Student: The target is a thiamine biosynthesis protein from Bacteroidota: MITVNVNNQNHFFSQPVGLLELLEHLDVENSGIAVAINNQVISKTLWSETVLENGSQVLIIQAAQGG

The starting minibinder is: MSEAEQLEADIKYLADMLQQNEAVSKLTKSQLRRLMKATSRFVRKLRELGDEETAETFASDFRQYRAQYEELLASGDDDENQ

Co-folded model of the target and the binder:
Amino acid sequence: MITVNVNNQNHFFSQPVGLLELLEHLDVENSGIAVAINNQVISKTLWSETVLENGSQVLIIQAAQGG
Amino acid sequence: MSEAEQLEADIKYLADMLQQNEAVSKLTKSQLRRLMKATSRFVRKLRELGDEETAETFASDFRQYRAQYEELLASGDDDENQ
């Protein structure tokens, strides 16, 4: 059981979750967004290889232009 | 404040403000100033990481914030400008 905080909301998973899986779960559009994990901006080229750990703090930063 | 601490504060502020999805025309002069600074530094970080497409999207946001900020300064309708 892991807890991932996304934009100040806790999400719970029974097993580790990939960043792309998280974005699909939240139905987040890929264009015009940036992602930071534990206050570090994650390059889009790394998203497919990124797995979230218990207690990860995720900030999804969607540009005002709506992407 | 170190550069790392500044970036941390910037991304938290941006995430919070952009999630609220407020129209730029409704933002206060103080909010626009903070958004401009945070967005500018964030664009620089994205470019350092090689994410030009995302950086350009946020650079467009910066220009919107700046345009609205300048409009508020010119209008004199803000209490701080009276």
């Amino acid at each position: 059981m892991i807890t991932v905080n996304v934009n100040n909301q806790n999400h719970f998973f029974s097993q580790p979750v990939g960043l792309l899986e998280l974005l699909e779960h939240l139905d987040v559009e890929n264009s015009g967004i940036a992602v930071a994990i534990n206050n570090q901006v994650i390059s889009k080229t790394l998203w497919s290889e990124t797995v979230l750990e218990n207690g990860s703090q995720v900030l999804i930063i969607q540009a005002a232009q709506g992407g | 404040m170190s550069e790392a601490e500044q970036l941390e504060a910037d991304i938290k502020y941006l995430a919070d403000m952009l999630q609220q999805n407020e129209a730029v025309s409704k933002l206060t002069k103080s909010q626009l100033r903070r958004l401009m600074k945070a967005t500018s530094r964030f664009v620089r970080k994205l470019r350092e990481l090689g994410d030009e497409e995302t950086a350009e999207t946020f650079a467009s946001d910066f220009r919107q914030y700046r345009a609205q900020y300048e409009e508020l300064l010119a209008s004199g309708d803000d209490d701080e400008n009276q």

Tutor: All structures and binding effects here are computed, not measured.

Student: Verdict on the binder mutations A to L at position 15, L to P at 46 and F to D at 58?

Tutor: Highly detrimental, the prediction says, with no reliable pose. Binder F58 originally rests against target I61, Q62 and A63. Aspartate puts charge on that largely nonpolar patch, and proline may disrupt helix 2, but neither is tested alone.

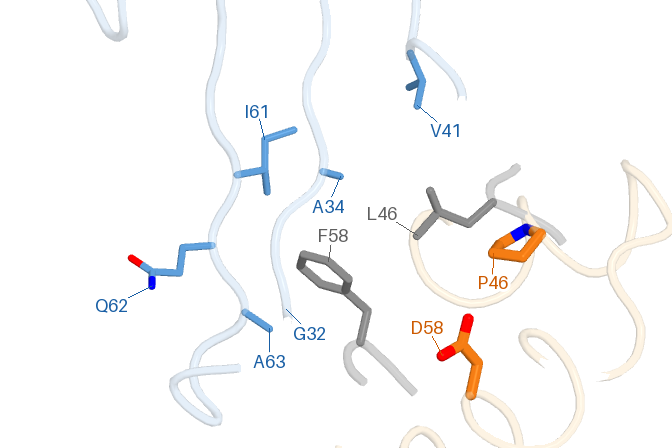
F to D at position 58 and L to P at 46 are overlaid on the earlier pose near target V41 and I61 (old side chains gray, new orange, target blue). Here and below, any dashes link polar atoms that lie close in one sampled model; only those that persist from model to model count as bonds in the text.

Student: Is a design with L to V at position 18, L to I at 49, F to I at 58 and D to N at 61 worth pursuing?

Tutor: No, predicted binding is far worse. The pose shifts: binder residue 58 trades target I61 through A63 for A34, and residue 49 leaves target V41. Isoleucine may lack the ring's reach.

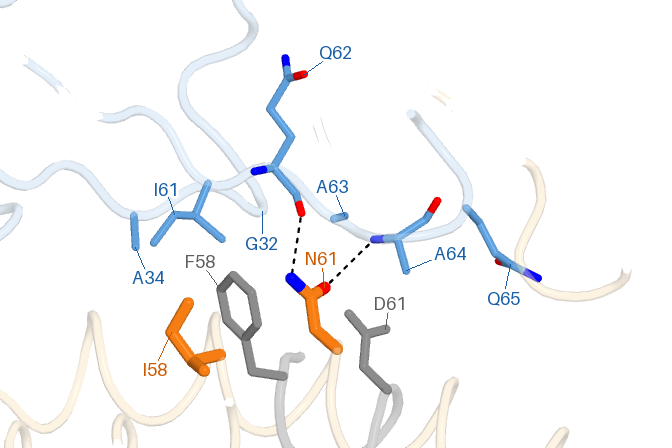
D to N at position 61 and F to I at 58, near target A34 and I61 through Q65.

Student: K to M at position 12, L to I at 14, F to M at 42 and D to S at 51: keep or toss?

Tutor: Toss; modelled binding worsens sharply, without a dependable pose. Of these binder residues, only F42 starts with substantial contacts, to target A34 and I61, so losing its ring is a plausible cause.

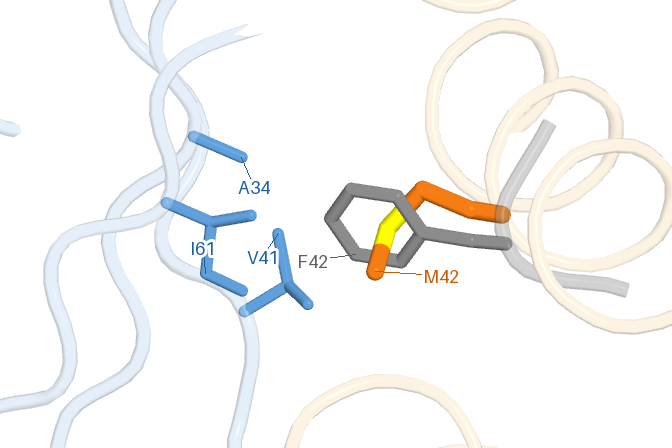
F to M at position 42, near target A34, V41 and I61.

Student: Do K to S at position 12, F to W at 42 and F to I at 58 sacrifice binding strength?

Tutor: Yes, much predicted strength is lost, and no trustworthy pose emerges. Both binder phenylalanines originally touch target I61; enlarging one while shrinking the other may spoil the fit.

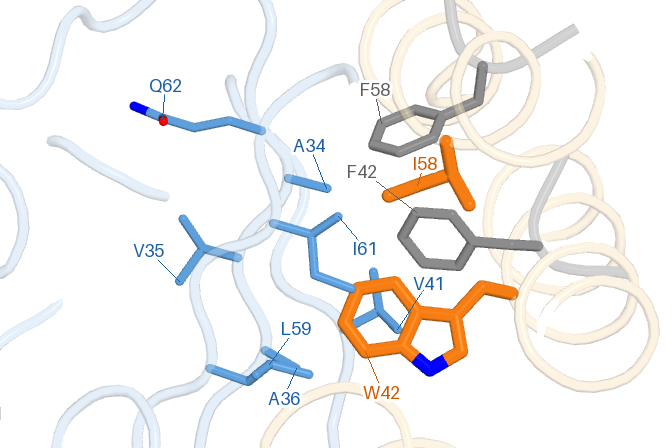
F to W at position 42 and F to I at 58, near target A34 and I61.

Student: I'd welcome your opinion on whether N to R at position 21, T to I at 54 and S to A at 60 push affinity up or down.

Tutor: Up, as computed, making this the running best. Binder residue 54 exchanges a hydrogen bond to target K44 for packing against G32 and I33, which plausibly suits a nonpolar side chain. Binder R21 gains a hydrogen bond to target Q62's backbone, and binder D51 bonds to target S43 and K44's backbone. No single mutation can take the credit.

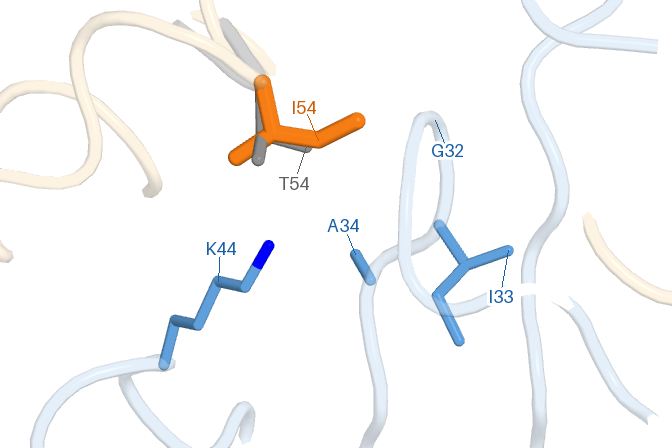
T to I at position 54, near target G32, I33 and K44.

Student: Building on that, verdict on L to M at position 49, I to V at 54, F to Y at 58 and D to L at 61?

Tutor: Strongly detrimental in the model. Unlike aspartate, binder L61 cannot hydrogen-bond through its side chain to the backbone of target A64 and Q65. The shorter binder V54 also loses its hold on target G32 and I33. These losses apparently outweigh the added contacts.

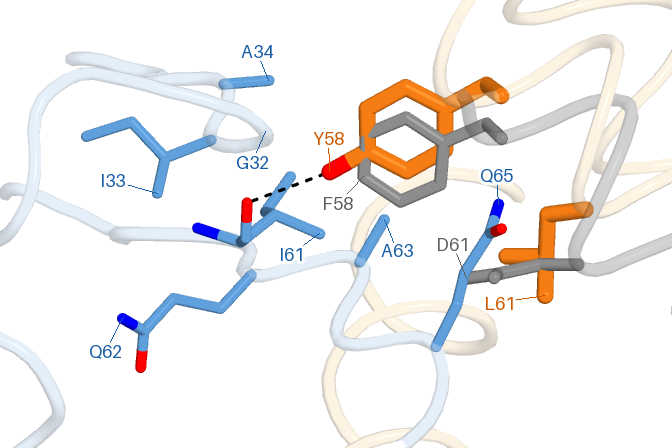
F to Y at position 58 and D to L at 61, near target I61, A63 and Q65.

Student: Is the design with I to L at position 11, A to P at 23, Q to M at 64 and D to E at 79 worth pursuing?

Tutor: Yes, it is predicted to bind better and becomes the running best. Binder residue 11 keeps target N39 and I61 and swaps L59 for A36. Binder residue 64 loses a hydrogen bond to target Q65, while P23 and E79 make no lasting contact. Leucine's branching may fit better, though it isn't tested alone.

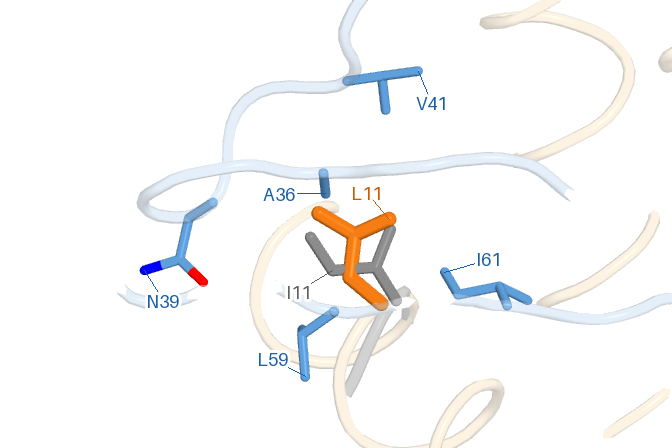
I to L at position 11, near target A36, N39, L59 and I61.

Student: From there, L to M at position 11, L to Y at 18, L to D at 46 and L to F at 49: keep or toss?

Tutor: Toss; expected binding worsens greatly. Binder M11 keeps the same partners, but Y18 leaves target A64, F49 only grazes target V41, and I54 loses target G32 and I33. Binder D46 also brings charge near nonpolar V41, probably at a cost.

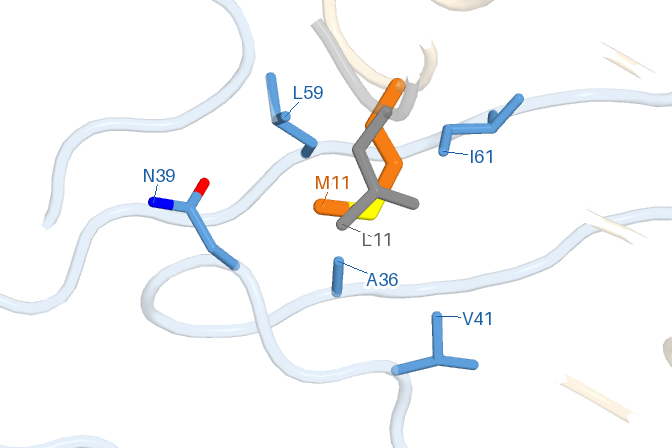
L to M at position 11, near target A36, N39 and I61.

Student: Do L to Y at position 18, L to M at 46, D to Y at 51 and D to L at 61 sacrifice strength?

Tutor: Yes, predicted strength falls steeply, leaving no credible pose. Removing both binder aspartates probably matters, since they hydrogen-bond to target S43, A64 and Q65.

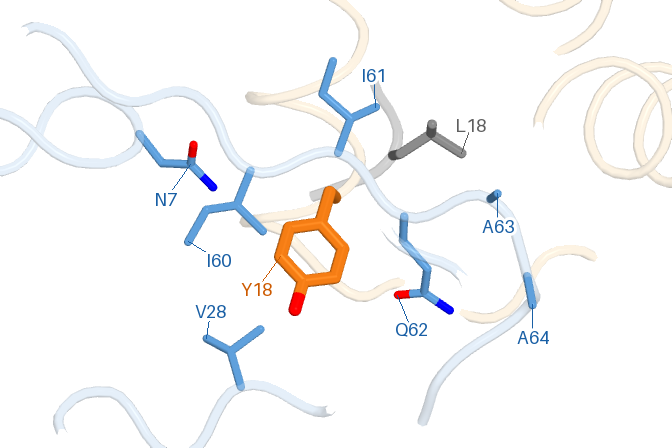
L to Y at position 18, near target Q62 and A64.

Student: Would you say E to Q at position 8, L to S at 11, K to Y at 12 and L to Y at 18 push affinity up or down?

Tutor: Far down, by prediction. Binder residue 11 retains target I61 but loses A36 and N39. Small, polar serine may leave that patch underfilled, despite new contacts from both tyrosines.

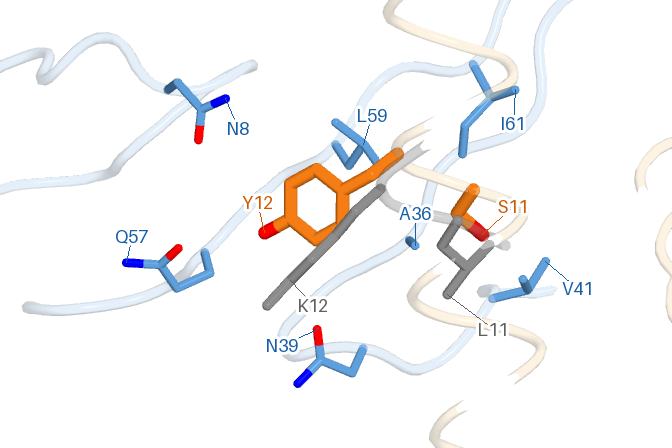
L to S at position 11 and K to Y at 12, near target A36, N39 and L59.

Student: Verdict on A to N at position 15, D to Q at 51, T to S at 57 and F to V at 58?

Tutor: Very detrimental to computed binding. Binder N15 gains a hydrogen bond to target N7, but Q51 loses the one to target S43. Binder V58 seems too small, leaving target I61 and only brushing A63.

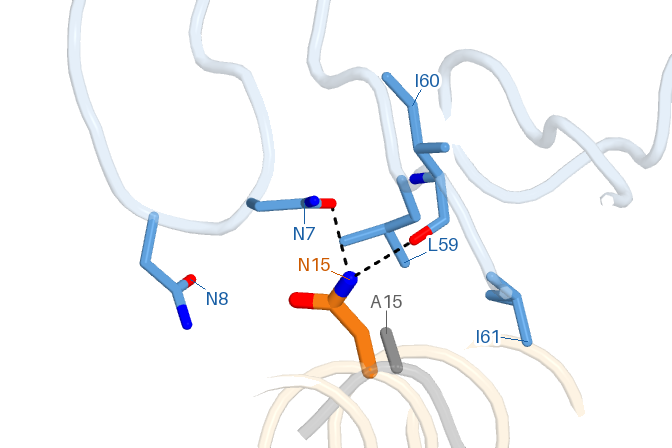
A to N at position 15, near target N7 and L59.

Student: Are E to K at position 8, K to M at 45, F to I at 58 and D to N at 61 worth pursuing?

Tutor: No, modelled binding is much weaker. Binder N61 still bonds to the target backbone, but I58 loses target A63, L11 loses target A36 and I61, and L49 loses target V41. Thinner nonpolar packing is a likely explanation.

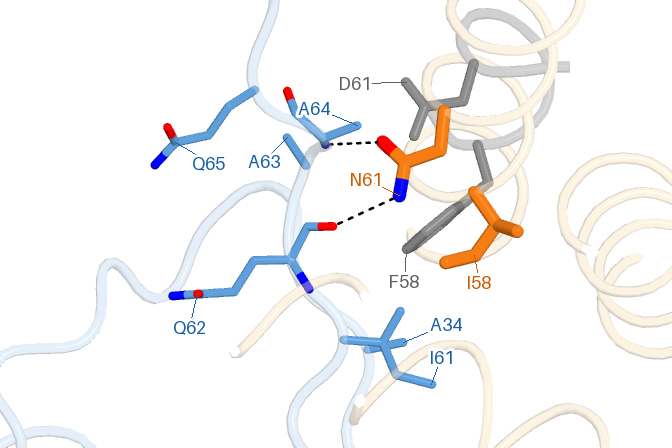
D to N at position 61 and F to I at 58, near target I61 through Q65.

Student: A to S at position 38, Q to R at 68 and S to A at 75: keep or toss?

Tutor: Either. Predicted binding is about the same, and none of these positions steadily touches the target before or after. The running best stays unchanged.

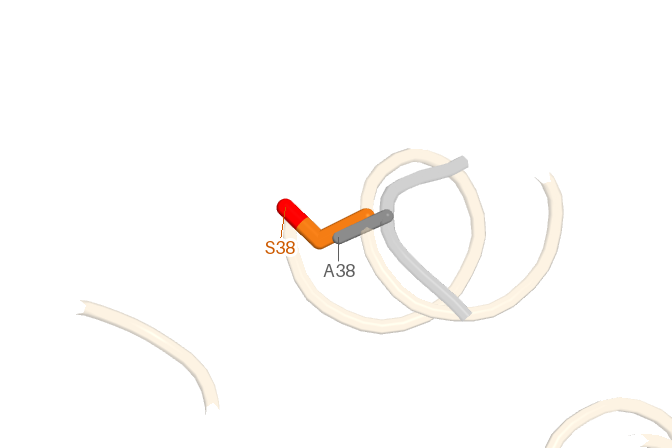
A to S at position 38, with no target residue close enough to draw.

Student: Do E to S at position 8, A to V at 15, L to M at 46 and L to W at 49 sacrifice strength?

Tutor: Yes, a great deal in the model. Binder V15 now reaches target I61 as well as L59, but F42 loses target I61 and L11 loses target A36. The added bulk may displace existing packing.

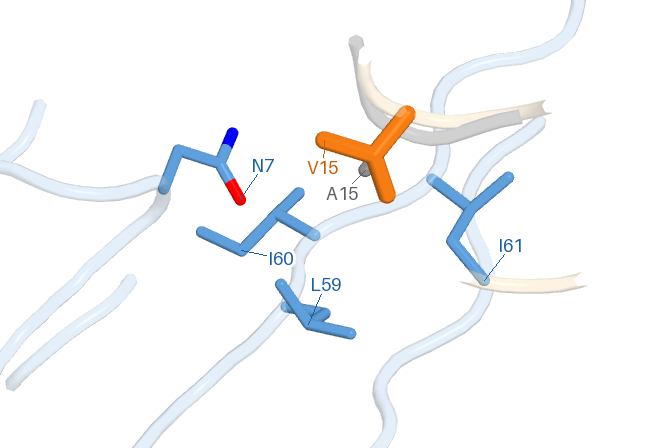
A to V at position 15, near target L59 and I61.

Student: In your opinion, do Y to F at position 13, F to L at 42 and N to D at 81 push affinity up or down?

Tutor: Down, the prediction says. Binder L42 only skims target A34 and I61, where phenylalanine sits snugly. The other two positions have no steady target contact, so the missing ring is the likeliest cause.

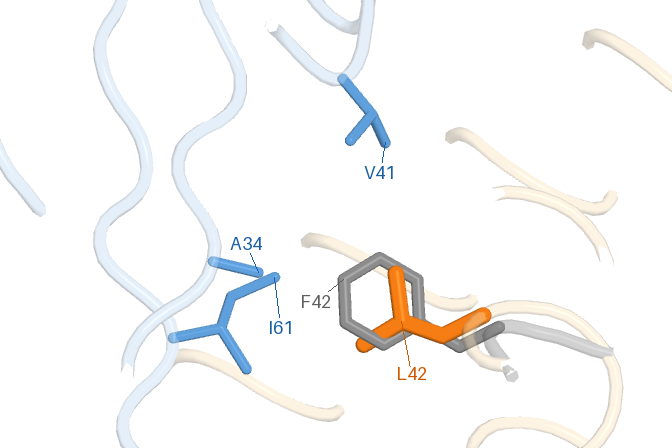
F to L at position 42, near target A34, V41 and I61.

Student: Verdict on E to T at position 8, L to F at 11, D to L at 51 and F to Y at 58?

Tutor: Severely detrimental to predicted binding, with no convincing pose. Binder L51 cannot reproduce aspartate's hydrogen bond to target S43, and the larger residues may crowd target I61, but that is inference.

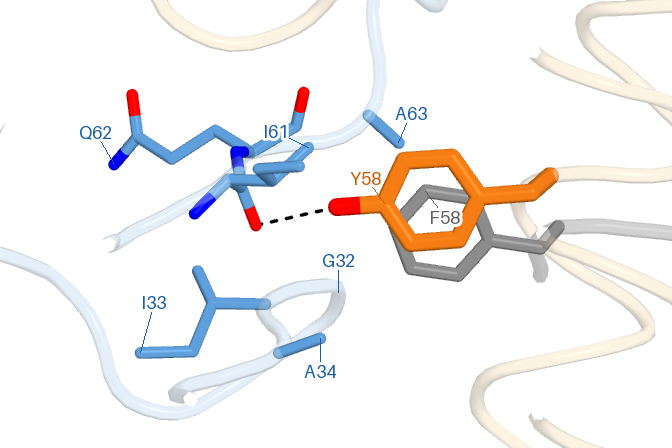
F to Y at position 58, near target A34, I61 and A63.

Student: Which design is best overall?

Tutor: The one combining N to R at position 21, T to I at 54 and S to A at 60 with I to L at 11, A to P at 23, Q to M at 64 and D to E at 79. It is predicted to bind far better than the start, with a confidently modelled interface: MSEAEQLEADLKYLADMLQQREPVSKLTKSQLRRLMKATSRFVRKLRELGDEEIAETFAADFRMYRAQYEELLASGDDEENQ

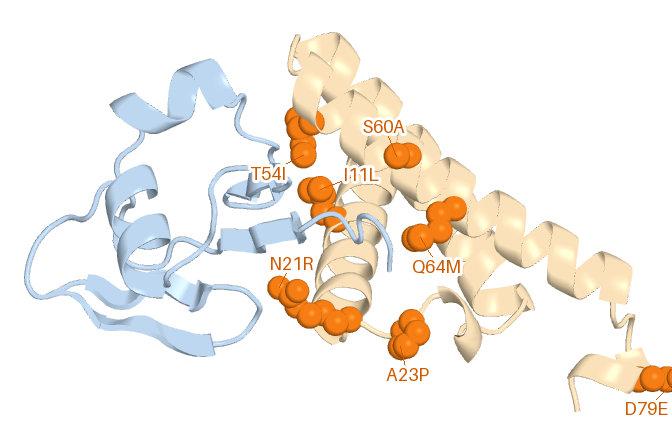
The final complex, with target pale blue, binder pale orange and mutated side chains as orange spheres.

Student: What does this target want from a binder?

Tutor: The predictions favor nonpolar cover over the target's strands, with binder L11, F42 and F58 converging on target I61, and small A15 against target L59. Around them, aliphatic binder L18, L49 and I54 meet target A64, V41 and I33 respectively, and binder E8 lies against target N39. They also favor hydrogen-bond acceptors: binder D51 for target S43, and binder D61 for the backbone of target A64 and Q65.

They disfavor replacing either phenylalanine, making those aspartates hydrophobic, or putting tyrosine at binder position 18. Because the mutations come in groups, each preference remains an inference.